Researcher: The target is an HIT domain-containing protein from Agaricomycotina: MTSFILRSVQDRPSSYPPIDKSCTFCRIIADKSEAFVVYEDDQCMAFLDIYPLRRGHCLLIPKQHYARLADLPPELGEAMGRALPRITKAINEATGNPDLNVVCNQGYAQAVHHVHWHLVPAPIFDDGSTLSVANKLSKSSPNKKHSGKKEAEAPTHKFMLRGEMANRDFLDDDDAKVLVEKIRSKL

The starting minibinder is: MSEKEKILEEAEEELEKAEKKLEKVKKDLKKEEGDPDKAMKTAIALDSIQILINELKRLIEYLSQ

Folding the sequences together gives this model.
């Protein structure tokens, strides 16, 4: 941890109110029409992130407000842990992408002070591959099979990450409706 | 340039862009302290940008081996 990060943590509010009216996740729990909900049970829910890294990016949250993962009651952690593999599989099948990261930030780089797990589909390159497949292809030696000048003129950015920031937008409502139904159908 | 080197270059470019955006969003969040609804949307975006930055850093480390 750098001292800059620690100073940033020290500058934020020390606590949230018991019912934090400014917490977007608490508002979504209270009024689910404010989110594209893909999963819900008595103890947790998952919904599409409104600023997704990639299509299918979801958040899994407890239905009670806890700021820090370490303070989460075991029962809520168990409920989220039971739901996580099921939701992950549904996202994989709905997006056709078998690769995904699960991430939780506690304090450090945590901008929303309600426990949430990011379920983030991996990038897919222009040839439909993920990074693991692209890595295997990119380890090929200089003896790449050039059958002619046409293949040498093929797009040079076959494994491109270009535009990750430029292509990021807030969630599109029409696509979100389609995606939610797709994910729900795979639960 | 190899395909691995192209991916590494692109990741470094995207990391720089994401870090610049992160700083702008941090400044926006400070300016929005008096508007809870706007500040919360900005905080959600900040959270997502940080996830992307960490992802790009891990990718760069992996590709630099």
């Amino acid at each position: 941890m750098t001292s800059f990060i620690l100073r940033s943590v020290q500058d934020r509010p020390s606590s949230y109110p018991p019912i934090d009216k400014s917490c977007t996740f608490c508002r979504i729990i209270a009024d689910k029409s404010e989110a594209f909900v893909v999963y819900e049970d008595d103890q947790c829910m998952a919904f599409l992130d409104i600023y997704p890294l990639r299509r299918g990016h979801c958040l899994l949250i407890p239905k009670q407000h806890y700021a820090r993962l370490a303070d989460l009651p075991p029962e809520l952690g168990e409920a989220m842990g039971r739901a996580l593999p099921r939701i992950t599989k549904a996202i994989n099948e709905a997006t056709g992408n078998p690769d995904l990261n699960v991430v939780c930030n506690q304090g450090y780089a945590q901008a929303v002070h309600h426990v949430h797990w990011h379920l983030v589909p991996a990038p897919i390159f222009d040839d439909g591959s993920t990074l693991s497949v692209a890595n295997k292809l990119s380890k090929s030696s200089p003896n790449k099979k050039h059958s002619g000048k046409k293949e040498a003129e093929a797009p040079t950015h076959k494994f491109m990450l270009r535009g990750e920031m430029a292509n990021r937008d807030f969630l599109d409502d029409d696509d979100a409706k389609v995606l939610v139904e797709k994910i729900r159908s795979k639960l | 340039m190899s395909e691995k080197e192209k991916i590494l270059e692109e990741a470094e470019e995207e990391l720089e862009k994401a870090e610049k955006k992160l700083e702008k969003v941090k400044k926006d969040l400070k300016k929005e302290e008096g508007d809870p609804d706007k500040a919360m949307k900005t905080a959600i975006a900040l959270d997502s940008i940080q996830i992307l930055i960490n992802e790009l850093k891990r990718l760069i480390e992996y590709l630099s081996q």

Modeller: All structures and binding outcomes here come from computation, not measurement.

Researcher: What happens with E3R, E13A and D47I?

Modeller: Computed binding goes far down, and no reliable pose emerges. Binder Glu3 and Glu13 made little or no contact, whereas Asp47 on helix 2 hydrogen-bonded to target His116, His118 and the Ala111 backbone. Isoleucine's side chain cannot form those bonds, making D47I the likeliest cause, though it isn't isolated.

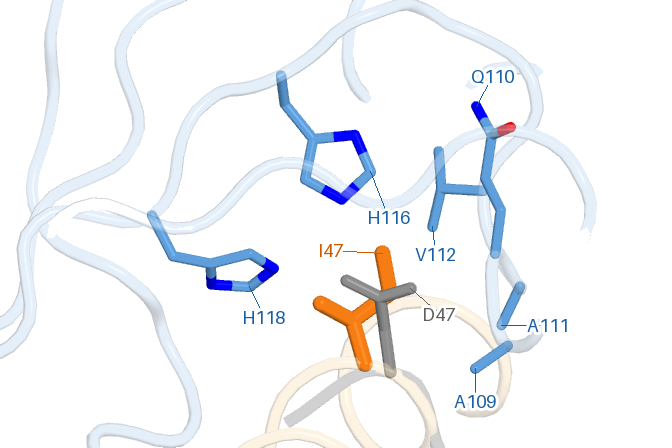
D47I, overlaid on the earlier pose near target Ala111, His116 and His118, with the old side chain gray, the new orange and target residues blue. In every panel, a dashed line is a polar contact in that particular model; the text follows the consensus of the predictions, so the two can differ.

Researcher: What about N54Q?

Modeller: It is predicted to improve binding and becomes the working design. Asn54 on helix 2 had no steady partner, while glutamine hydrogen-bonds to target Asn105, presumably because its extra methylene brings the amide within reach.

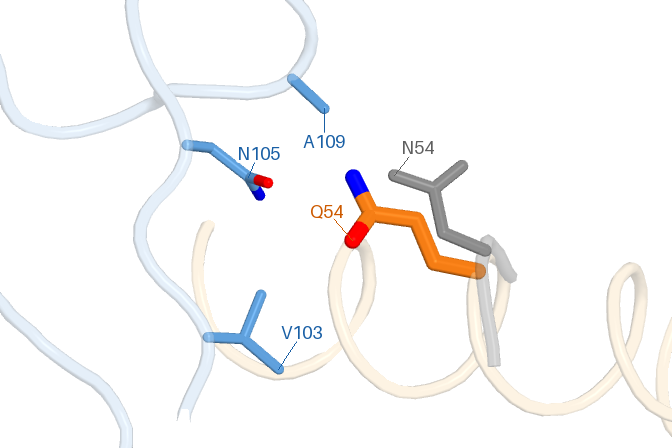
N54Q beside target Val103, Asn105 and Ala109.

Researcher: And I7E, A43S and E55K?

Modeller: That variant comes out behind in the prediction and is dropped. The pose shifts, with binder Glu7 meeting target Lys158 and Ser43 hydrogen-bonding to target Thr24. Position 55 trades its salt bridge with target Arg54 for one with Glu164, leaving lysine near the arginine. That repulsion may outweigh the new contacts.

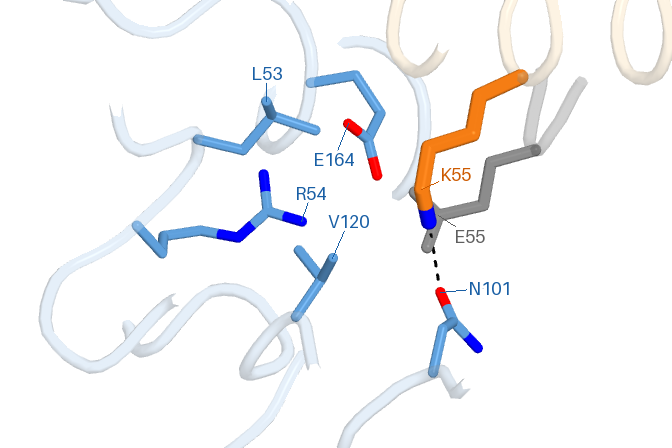
E55K with target Arg54, Asn101 and Glu164.

Researcher: How do I51V and Y62E fare?

Modeller: They give a better predicted binder, and both are carried forward. Binder Val51 retains isoleucine's contacts with target Leu53, Val103 and His118, so a smaller hydrophobic group seems sufficient. Position 62 loses its contact with target Asn135. These contacts don't explain the gain.

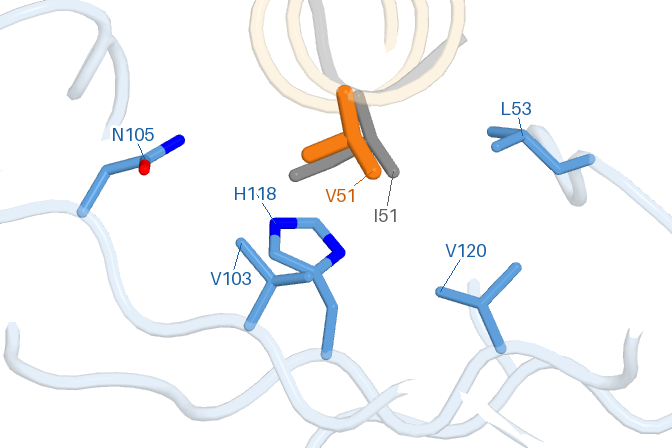
I51V among target Leu53, Val103 and His118.

Researcher: What do K6E and Q65Y do?

Modeller: Computed binding is about unchanged, so neither is kept. Position 6 on helix 1, previously unpaired, gains a salt bridge to target Lys158, while the terminal position 65 stays unengaged. An exposed charge pair may add little because water competes for both partners.

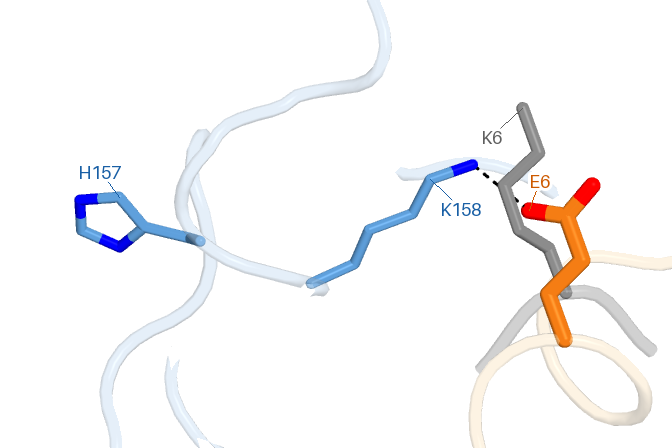
K6E near target His157 and Lys158.

Researcher: And E55A alone?

Modeller: It is far inferior by the score, and Glu55 stays. Alanine loses the salt bridge to target Arg54 and finds no replacement, suggesting that this pairing matters.

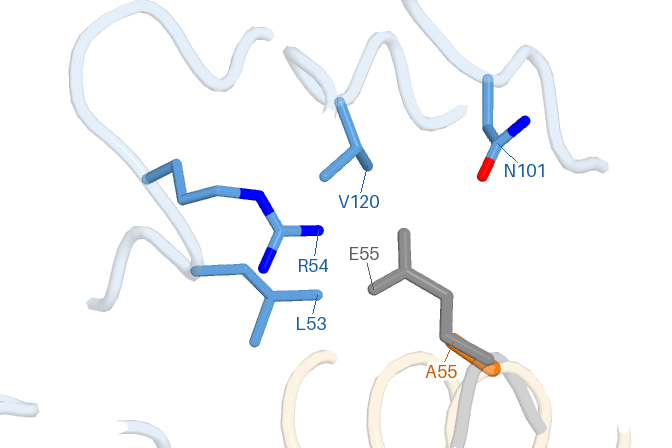
E55A near target Leu53 and Arg54.

Researcher: What about E14R, M40Q and S48N?

Modeller: Together they are predicted to impair binding and are discarded. On helix 1, Glu14 hydrogen-bonded to the backbone of target Glu164 and Met165; arginine bonds to that of Leu161 instead. Binder Gln40 still touches target Thr24, and Asn48 keeps serine's hydrogen bonds to target Asp49 and Tyr51 but fits less closely against the tyrosine. Any of these could contribute.

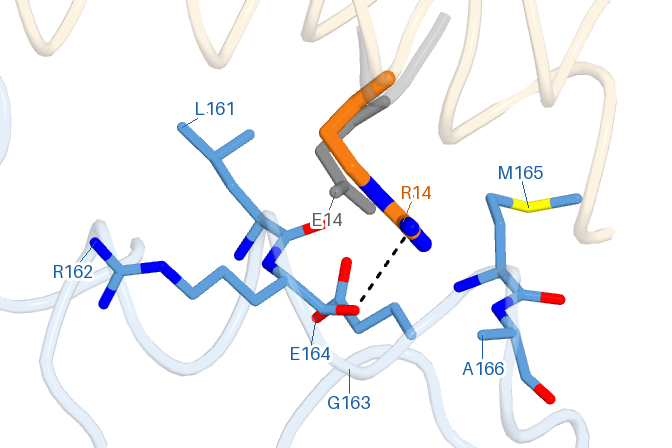
E14R along target Leu161 to Ala166.

Researcher: How does K41E do?

Modeller: Computed binding drops sharply, with no dependable pose, so Lys41 remains. This helix 2 lysine lay against target Ile50. Glutamate offers less hydrocarbon and the opposite charge, and either change might matter.

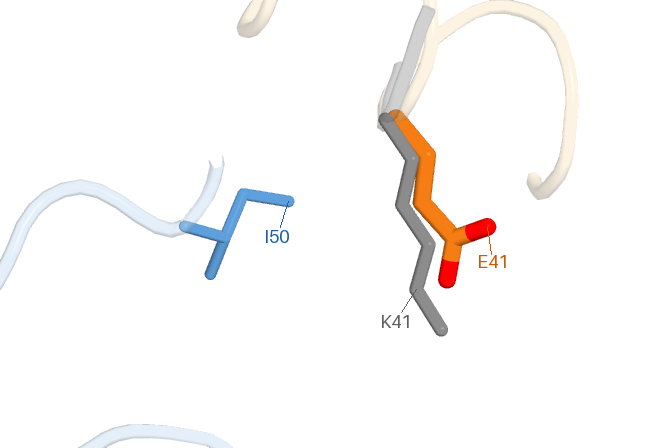
K41E, overlaid on the earlier pose beside target Ile50.

Researcher: And E55D?

Modeller: It is a much poorer predicted binder and isn't kept. Aspartate still pairs with target Arg54, so charge alone is insufficient. Binder Glu14 and Ile44 lose contacts, hinting that the shorter side chain makes its bridge at the expense of fit elsewhere.

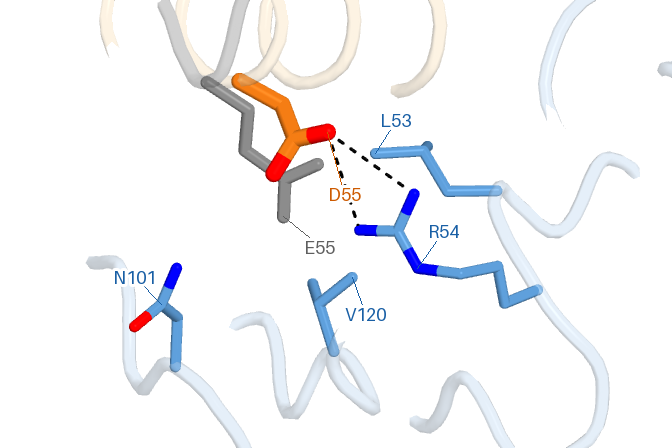
E55D near target Leu53 and Arg54.

Researcher: What comes of E10F and D37I?

Modeller: The pair is inferior by the score and is set aside. Binder Phe10 rests on target Leu161 and Arg162, which glutamate only grazed. However, Ile37 cannot keep aspartate's salt bridge to target Arg27, a loss that may exceed the packing gain.

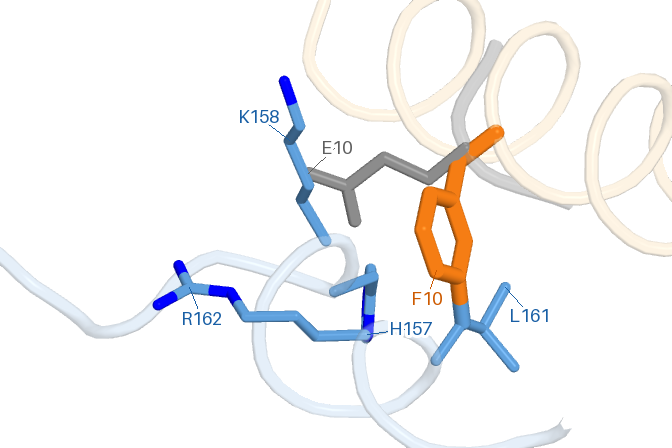
E10F beside target Leu161 and Arg162.

Researcher: And K41L with I44L?

Modeller: That variant falls far behind in the prediction, leaving the working design unchanged. Binder Leu41 only brushes target Ile50, while Leu44 retains isoleucine's partners, target Thr24, Phe25 and Ile50. Binder Glu14 also loses its hydrogen bonds to the target backbone. Lysine's reach may matter, as K41E allows, but altered branching at 44 could also disturb the fit.

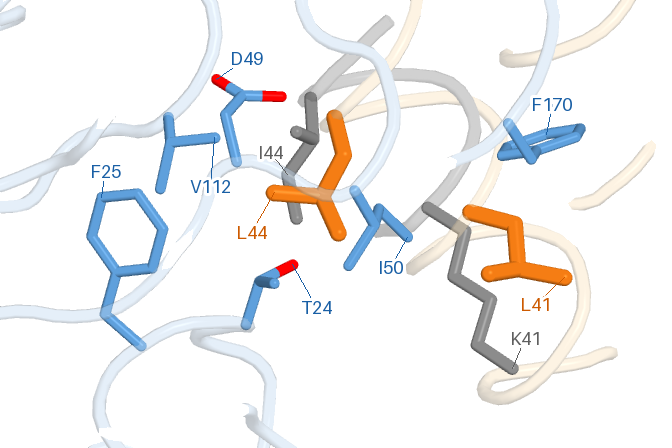
K41L and I44L with target Thr24, Phe25 and Ile50.

Researcher: What about A43E and L59F?

Modeller: Computed binding goes up, and both join the working design. Where alanine made only glancing contact, binder Glu43 hydrogen-bonds to target Thr24 and touches Val112. Binder Phe59 extends leucine's contact with target Leu161 to His157 and Met160. Both plausibly fill spare room, so neither gets sole credit.

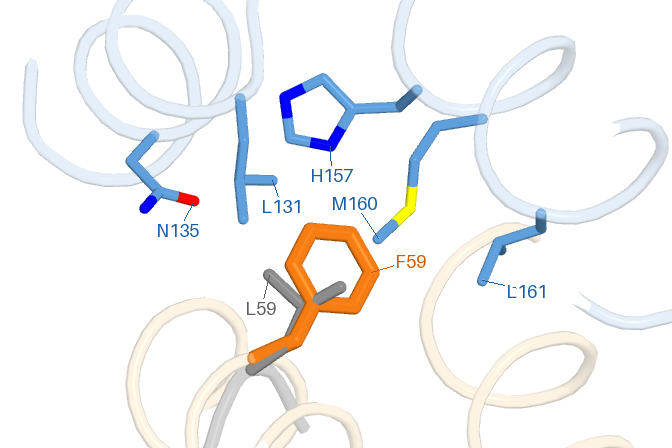
L59F near target His157, Met160 and Leu161.

Researcher: How do E3Y, K21Q and E43H compare?

Modeller: They make a poorer predicted binder and are dropped. Previously marginal positions gain hydrogen bonds, binder Tyr3 to target His157 and binder Gln21 to target Tyr51. His43 still touches target Val112 but loses the bond to Thr24, which may be the cost.

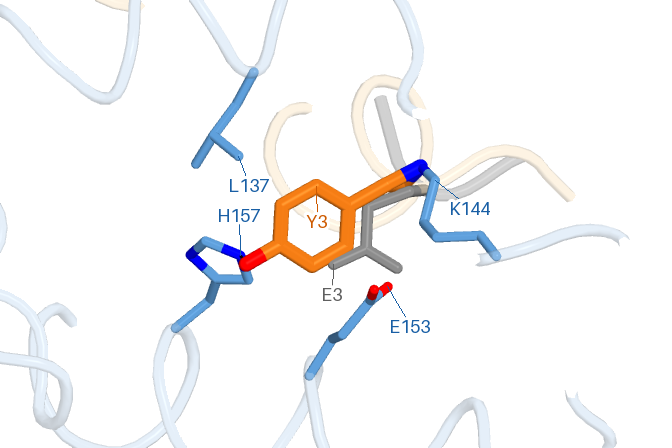
E3Y near target Leu137, Glu153 and His157, with the old binder overlaid on the new pose.

Researcher: And E14Q, E33A and A45K?

Modeller: The prediction is roughly level, and none is adopted. Binder Gln14 sits closer against target Met165, loop position 33 remains unengaged, and Lys45 keeps alanine's contact with target Tyr51 but loses Phe170. Small gains and losses may cancel.

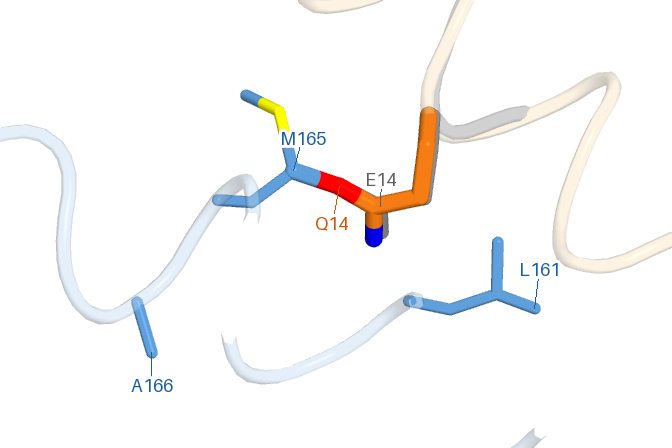
E14Q beside target Leu161, Met165 and Ala166.

Researcher: What do A11F, A39Y and E43I give?

Modeller: This variant is superior by the score and becomes the working design. Binder Phe11 leans on target Leu161, which alanine scarcely reached, while Tyr39 finds no steady partner. Ile43 exchanges the hydrogen bond for packing against target Thr24, Ala111 and Val112. Close fit there may therefore count more than polarity, though the mutations aren't separated.

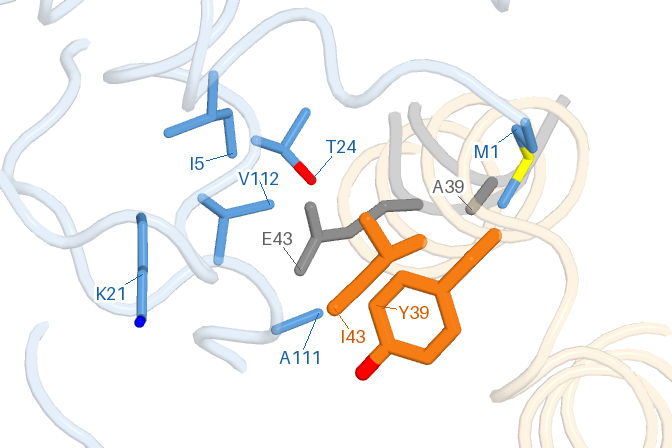
E43I and A39Y with target Thr24, Ala111 and Val112.

Researcher: Which design is best overall?

Modeller: That last one, a far better predicted binder than the start, with a confidently modelled interface. It carries A11F, A39Y, A43I, I51V, N54Q, L59F and Y62E: MSEKEKILEEFEEELEKAEKKLEKVKKDLKKEEGDPDKYMKTIIALDSIQVLIQELKRFIEELSQ

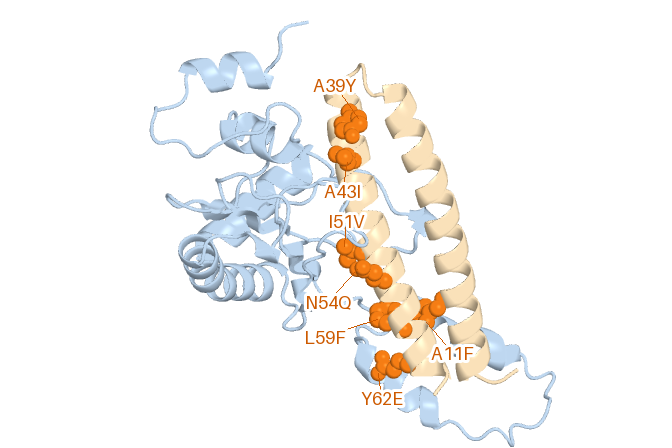
The final complex, target pale blue and binder pale orange, with side chains changed from the start as orange spheres.

Researcher: What does this target want from a binder?

Modeller: The predictions favor an interface carried by helix 2. Its polar anchors are Asp47 at target His116 and His118, Ser48 at Asp49 and Tyr51, Gln54 at Asn105, Glu55 at Arg54, and Asp37 at Arg27. Length matters as well as chemistry at 54 and 55, the best-isolated cases.

Around these, they favor hydrophobic Met40, Ile43 and Ile44 near target Thr24, Lys41 along target Ile50, a compact Val51 by target Val103, and phenylalanines at 11 and 59, which in the final model meet target Leu161 and Leu131 respectively. They argue against shortening Glu55, making position 41 acidic and, less certainly, replacing Asp37 or Asp47 with hydrophobic residues. Extra peripheral contacts do not reliably raise computed binding.